Student: The target is a DUF47 family protein from Methanomicrobia.

Target sequence: MREEKKEKKVSEIFLKTVNSFYKESATIFKECDEILDNYKKGKDITDDLNAFKLRRPSIFALIDGIFHKEVDLEDKLDRAGIEEEKREKMREFKNRFAGLSDEIDLFVLAELGIGI

Starting minibinder: QRMSEFQVKKFRQLREKVEASSPESLAPYTADIAQLTVKRIAKLDGAAGGAEISEEEAKGYTKEQLFELFDELERRA

Here is the predicted structure of the unmutated complex.
Amino acid sequence: MREEKKEKKVSEIFLKTVNSFYKESATIFKECDEILDNYKKGKDITDDLNAFKLRRPSIFALIDGIFHKEVDLEDKLDRAGIEEEKREKMREFKNRFAGLSDEIDLFVLAELGIGI
Amino acid sequence: QRMSEFQVKKFRQLREKVEASSPESLAPYTADIAQLTVKRIAKLDGAAGGAEISEEEAKGYTKEQLFELFDELERRA
Repeated sequence: MREEKKEKKVSEIFLKTVNSFYKESATIFKECDEILDNYKKGKDITDDLNAFKLRRPSIFALIDGIFHKEVDLEDKLDRAGIEEEKREKMREFKNRFAGLSDEIDLFVLAELGIGI
Repeated sequence: QRMSEFQVKKFRQLREKVEASSPESLAPYTADIAQLTVKRIAKLDGAAGGAEISEEEAKGYTKEQLFELFDELERRA
């Protein structure tokens, strides 16, 4: 009973995050275009990534999953019944921002901390 | 070609965290750290698409071997 409530609540949060990503995709893509452009110019994107994460913590976690936790993400998408249109938007994001994949991984490893 | 300001700063921070961490605390991250660092070194050498090591090889890295990678990266930077 409590486990069912926790699972339902987690699924609702995940579904809300996916829907927000899709609904706000134009703005998210524009913001990430700017981050990628700054990165290509050799700028330090730490503040850009921090600001993005602070504005959109759940979506930032989804993006990390898109790049680095693909099997787990696919399983969650399947269980939530996420329609193909929203999955296609995630694939578009992954392909367009592939140049940030390693840098987001580096940011997460360096900033969020390894258990000390 | 060259490491960006972001990359230099973040790899330095990552090195410091690895240095401060026990091998046991590092274990879940060793493969990711090794792969990421190897890819960066390969890109500085001009390898198209970056070289990758196998997942099995990456999981075999020790803390000492990670520092060897960081040293190599810093020499090239």

All structures and outcomes here are computed predictions, with nothing measured in a lab.

What happens with F6M, Q7V and S25L in the binder?

Tutor: The variant ranks far worse than the parent sequence. In the parent, binder Phe6 nestles among target Asp44, Ile45, Thr46, Leu49, Glu103 and Phe107, while Gln7 hydrogen-bonds to target Tyr39 and Ser25 to the backbone of target Gly115. The replacements remove the ring and both polar groups, and no reliable complex emerges to tell their effects apart.

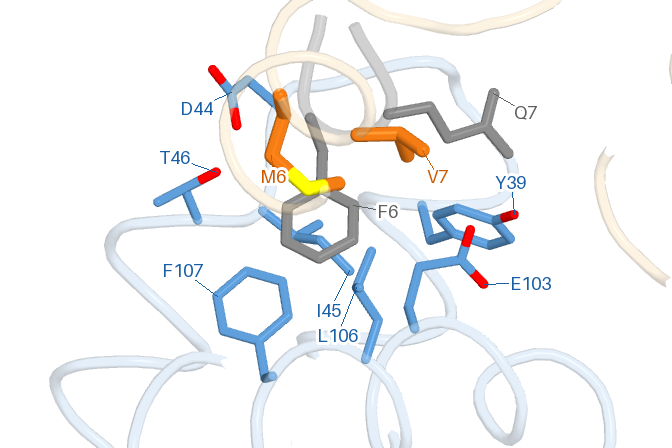
F6M and Q7V, with old side chains gray and new ones orange, near target Tyr39, Ile45 and Phe107 in blue. Here and below, any dashes link polar atoms that lie close in one sampled model; a bond that most other predictions lack is treated as absent in the text.

Student: What about K10E?

Tutor: Computed binding goes down sharply. Binder Lys10 forms a salt bridge with target Glu111 and a hydrogen bond to target Thr46. The variant has no dependable placement, but a glutamate there would plausibly repel Glu111.

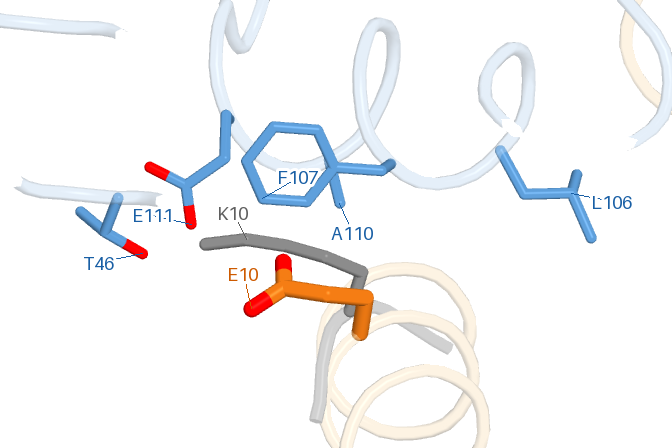
K10E beside target Thr46, Leu106 and Glu111.

Student: And L26M, in the second helix?

Tutor: It scores far below the parent sequence. Binder Leu26 rests against target Ile114, whereas with methionine the docking becomes uncertain. Both residues are nonpolar, so leucine's shape may matter, though the contacts hardly explain so large a drop.

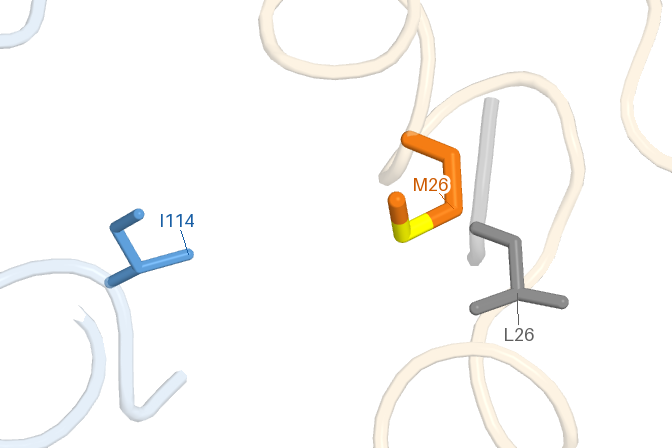
L26M next to target Ile114.

Student: How do F6N, K9L and K17V fare together?

Tutor: They come out behind in the prediction. Binder Asn6 trades the ring's broad packing for a hydrogen bond to target Asp44, and Leu9 loses lysine's salt bridge to that same residue. Val17 only grazes target Ala110, which lysine lay against. Any of these losses could contribute.

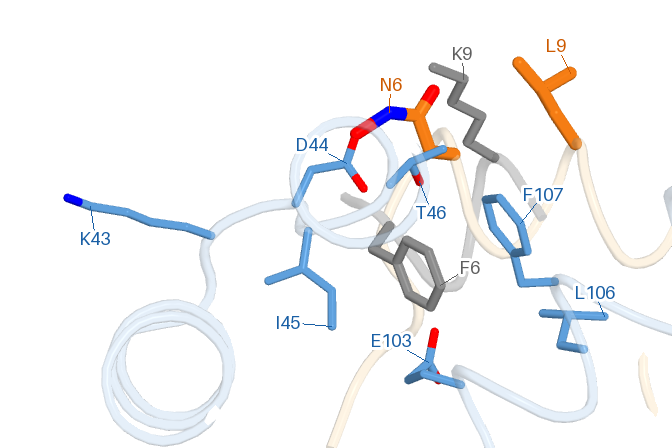
F6N and K9L near target Asp44, Thr46 and Phe107.

Student: What does F6Y do?

Tutor: It is far inferior by the score, and the binder cannot be placed with confidence. Tyrosine adds only a hydroxyl, which suggests that the site around target Ile45, Leu49 and Phe107 lacks either room or a polar partner for it.

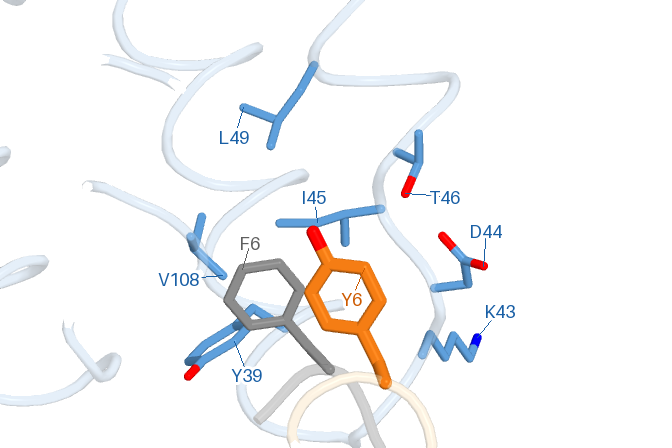
F6Y with target Asp44, Ile45 and Leu49.

Student: And K10M?

Tutor: Computed binding goes up, and this variant becomes the parent sequence. Binder Met10 gives up lysine's bonds to target Thr46 and Glu111, keeps touching target Leu106 and Ala110, and reaches Phe107 beside them. A flexible, uncharged chain apparently suits this nonpolar patch well enough to outweigh a salt bridge.

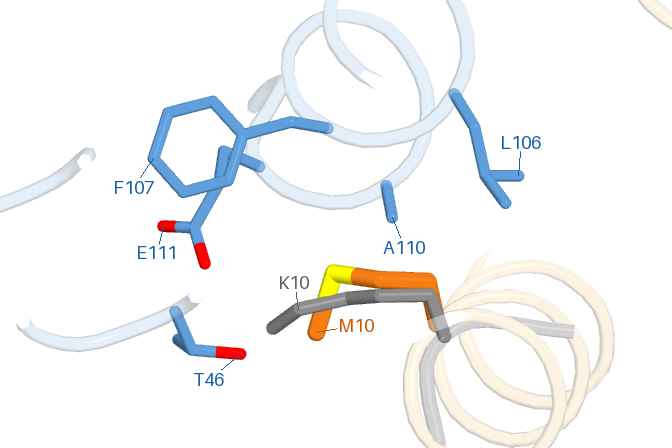
K10M among target Leu106, Phe107, Ala110 and Glu111.

Student: Where do F11I and D32S land?

Tutor: Far below the new parent sequence. Binder position 11 still meets target Leu106, and position 32 still meets target Leu109. Nearby, however, binder Ile33 parts from target Leu109 and binder Leu36 from target Asp102. The second helix may sit less snugly, through either replacement.

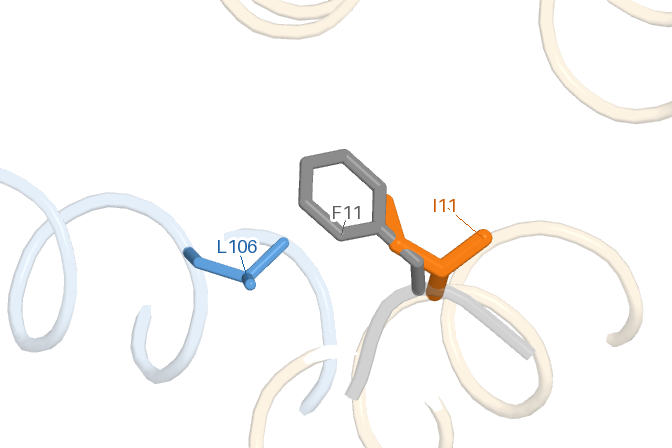
F11I beside target Leu106.

Student: What about F6T?

Tutor: It ranks much worse. Binder Thr6 hydrogen-bonds to target Asp44 but loses the ring's packing against target Ile45, Leu49, Phe107 and their neighbors. As with asparagine, a small polar side chain seems a poor substitute for nonpolar bulk.

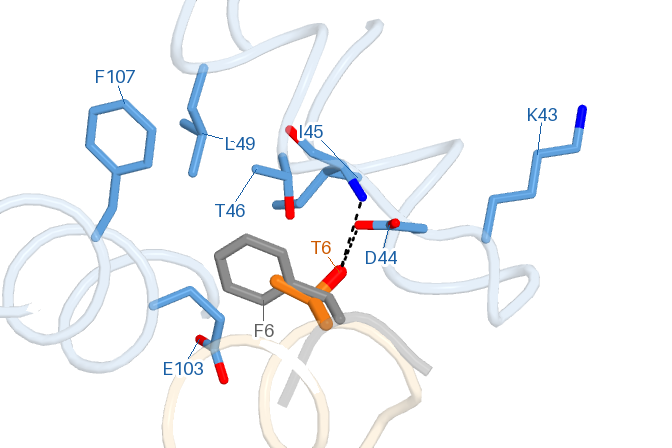
F6T near target Asp44, Ile45, Leu49 and Phe107.

Student: How does the pair S4N and F67L do?

Tutor: It comes out ahead in the prediction, and both replacements join the parent sequence. Binder position 4, in a loop, just brushes target Tyr39 before and after, while position 67, in the fourth helix, has no lasting target contact. The contacts leave this gain unexplained.

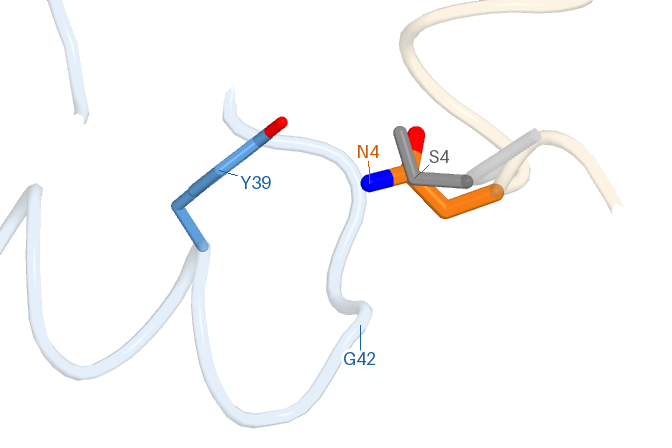
S4N near target Tyr39 and Gly42.

Student: And Q13I?

Tutor: It scores about level, so the parent sequence stands. Either side chain lies against target Ala110. Binder Lys17 gains a hydrogen bond to that alanine's backbone while binder Leu14 loses touch with it, changes that may offset each other.

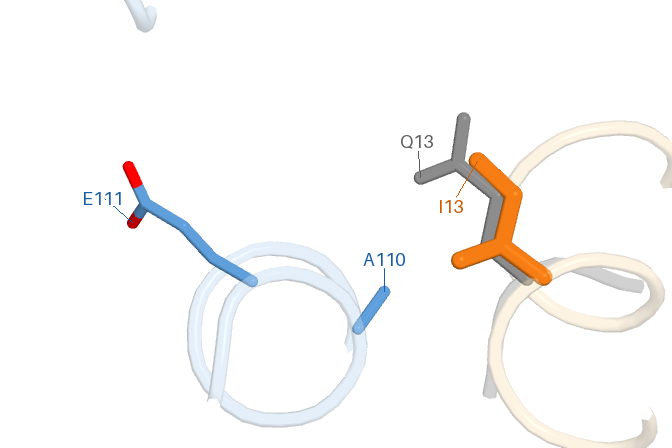
Q13I beside target Ala110 and Glu111.

Student: What comes of E5Q with F11E?

Tutor: The variant is inferior by the score. Binder Gln5 removes a negative charge close to target Asp44, and binder Asn4 gains contacts with target Tyr39 and Gly42. But Glu11 scarcely reaches target Leu106, and binder Arg40 loses its salt bridge to target Glu103. Putting a charge in place of the ring may cost more than Gln5 could recover.

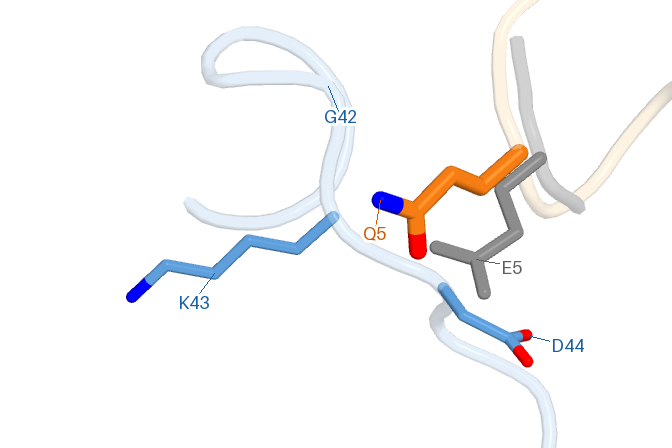
E5Q near target Gly42, Lys43 and Asp44.

Student: And F6Y, L14F and L36I together?

Tutor: Computed binding falls steeply. The binder shifts, and none of the new side chains holds a steady target contact. In the parent, binder Leu14 covers target Leu109 and Ala110, and binder Leu36 meets target Asp102 and Leu106. F6Y was damaging alone on an earlier parent, so the other replacements cannot be judged here.

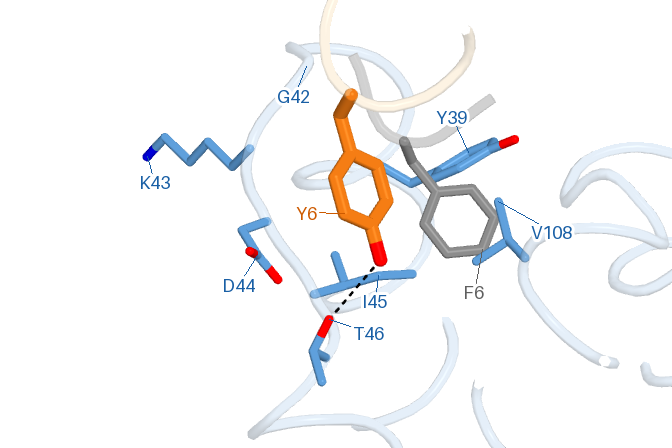
F6Y with target Tyr39, Asp44 and Ile45.

Student: What does M10K, back to the starting residue, do?

Tutor: It ranks worse. Binder Lys10 recovers its bonds to target Thr46 and Glu111, but neither it nor binder Phe6 now contacts target Phe107. That supports the idea that nonpolar packing is worth more here than those polar bonds.

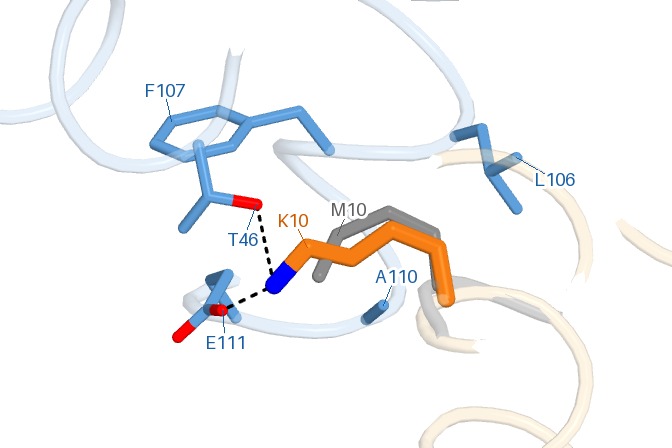
M10K beside target Thr46, Phe107 and Glu111.

Student: How about M10Q, L26W and Y29F?

Tutor: That variant comes out far behind in the prediction. Binder Gln10 keeps target Leu106 but loses Phe107, although binder Trp26 and Phe29 both still lean on target Ile114. Glutamine is about as long as methionine, so its polarity may be the trouble, but the bulkier tryptophan or the missing tyrosine hydroxyl could also contribute.

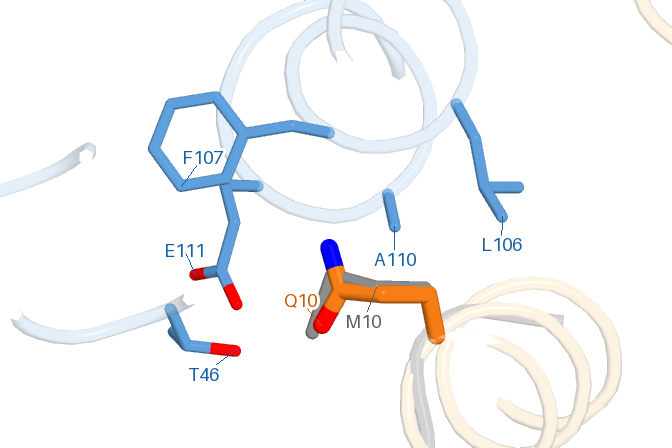
M10Q near target Leu106, Phe107 and Ala110.

Student: And F11Y alone?

Tutor: Computed binding is essentially unchanged, and the parent sequence keeps Phe11. Both rings sit against target Leu106. Unlike binder position 6, this site seems to accommodate the added hydroxyl.

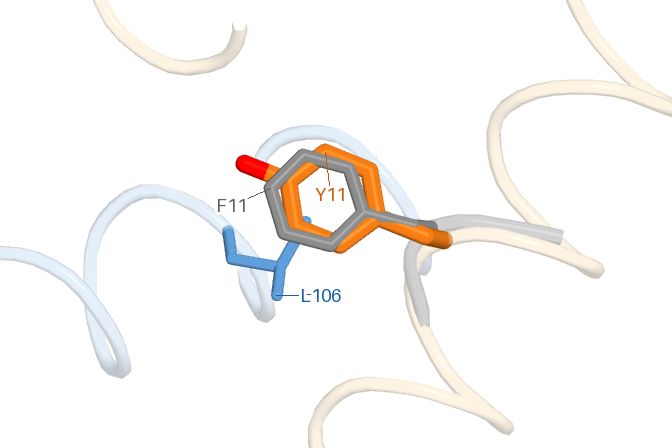
F11Y next to target Leu106.

Student: What happens with L14Q?

Tutor: It scores far below the parent sequence, with no trustworthy arrangement of the complex. Binder Leu14 lies on target Leu109 and Ala110, whose side chains offer no hydrogen bonds. An amide there would probably shed water without gaining a partner.

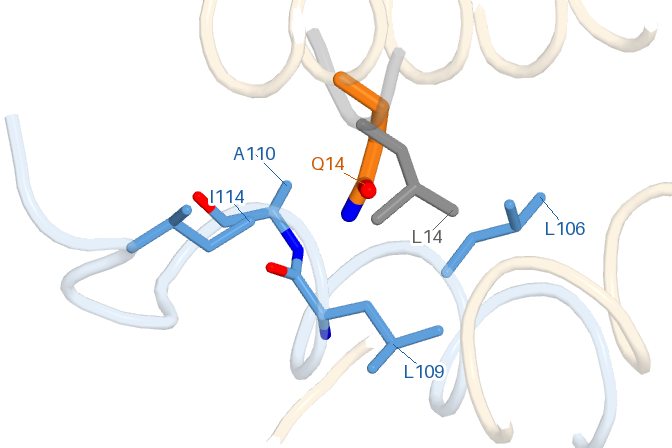
L14Q among target Leu106, Leu109 and Ala110.

Student: What about E5P, F11Y and L36H?

Tutor: The variant is superior by the score and becomes the parent sequence. Binder His36 keeps leucine's contacts with target Asp102 and Leu106, adds target Leu109, and hydrogen-bonds to target Asp105. Histidine offers both a flat ring and polar nitrogens, which may suit this border between acidic and nonpolar surface. Pro5, near the start of the first helix where proline is more easily tolerated, removes the like charge beside target Asp44. Tyr11 stays on target Leu106 and was neutral alone, so the gain probably involves one or both of the others.

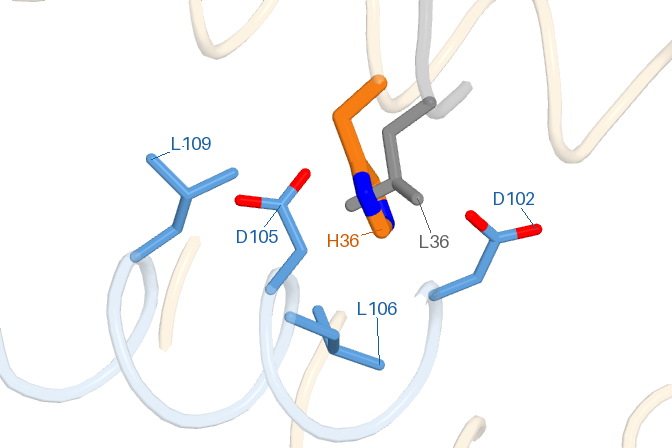
L36H with target Asp102, Asp105, Leu106 and Leu109.

Student: How do N4S, H36V and A77Q compare?

Tutor: They rank far worse. Binder Val36 retains only target Leu109, losing histidine's wider packing and its hydrogen bond to target Asp105. Position 4 still skims target Tyr39, and position 77 makes no stable contact. H36V is the likeliest cause, though N4S also undoes part of an earlier favorable pair.

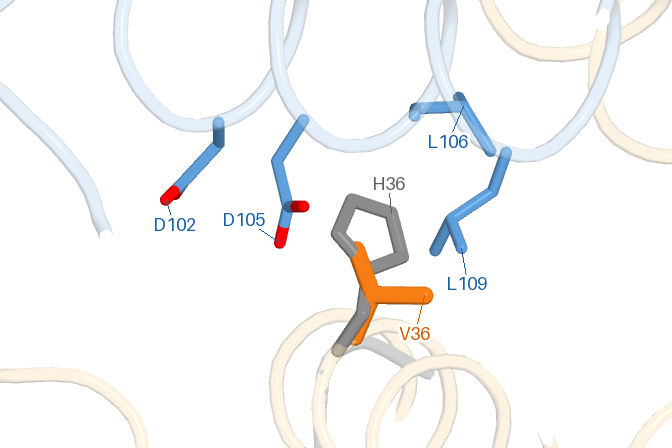
H36V near target Asp102, Asp105 and Leu109.

Student: And P5T, M10I and L26F?

Tutor: Computed binding goes down a long way. Binder Ile10 misses target Phe107, Phe26 makes only glancing contact with target Ile114, and Thr5 stays at the fringe near target Gly42 and Asp44. Being nonpolar may not suffice at binder positions 10 and 26, although no replacement is isolated here.

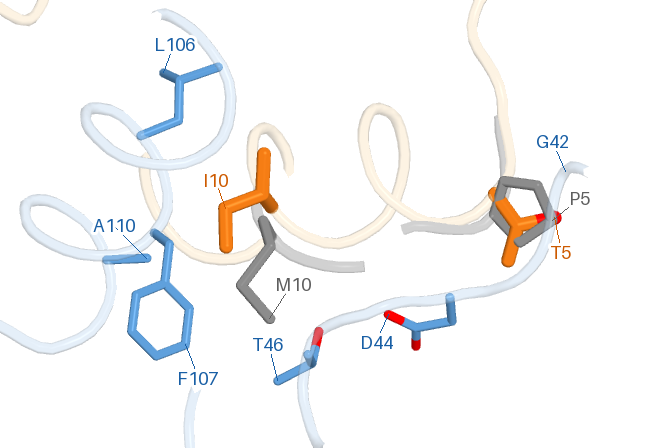
M10I and P5T near target Gly42, Asp44, Leu106 and Phe107.

Student: Which design ranks best overall?

Tutor: The one carrying S4N, E5P, K10M, F11Y, L36H and F67L. It scores far above the starting design, and its interface is predicted with confidence.

Its sequence: QRMNPFQVKMYRQLREKVEASSPESLAPYTADIAQHTVKRIAKLDGAAGGAEISEEEAKGYTKEQLLELFDELERRA

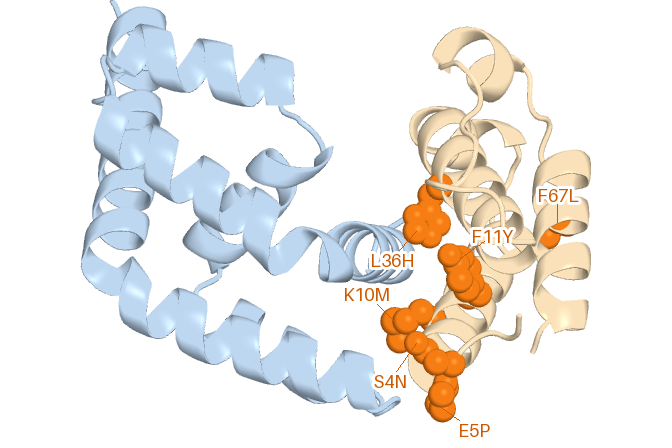
The whole final complex, with the target pale blue, the binder pale orange and side chains that differ from the start as orange spheres.

Student: What does this target want from a binder?

Tutor: The predictions favor a closely fitted nonpolar core on the binder's first two helices. That means Phe6 against target Ile45 and Leu49, Met10 across target Leu106, Phe107 and Ala110, Leu14 on target Leu109, and Leu26 on target Ile114. Binder position 11 takes either phenylalanine or tyrosine over target Leu106.

Around that core, the favored design matches the target's acids: binder His36 with Asp105, Lys9 with Asp44, Arg40 with Glu103, and Lys39 and Lys43 with Asp102. No variant isolates these pairings, so their individual worth is less certain.

The predictions disfavor tyrosine or small polar residues at binder position 6, charge at 10 (especially negative), glutamine at 14 and methionine at 26. Variants that lose the ring at 11 or the histidine at 36 also fall behind, though always alongside other replacements.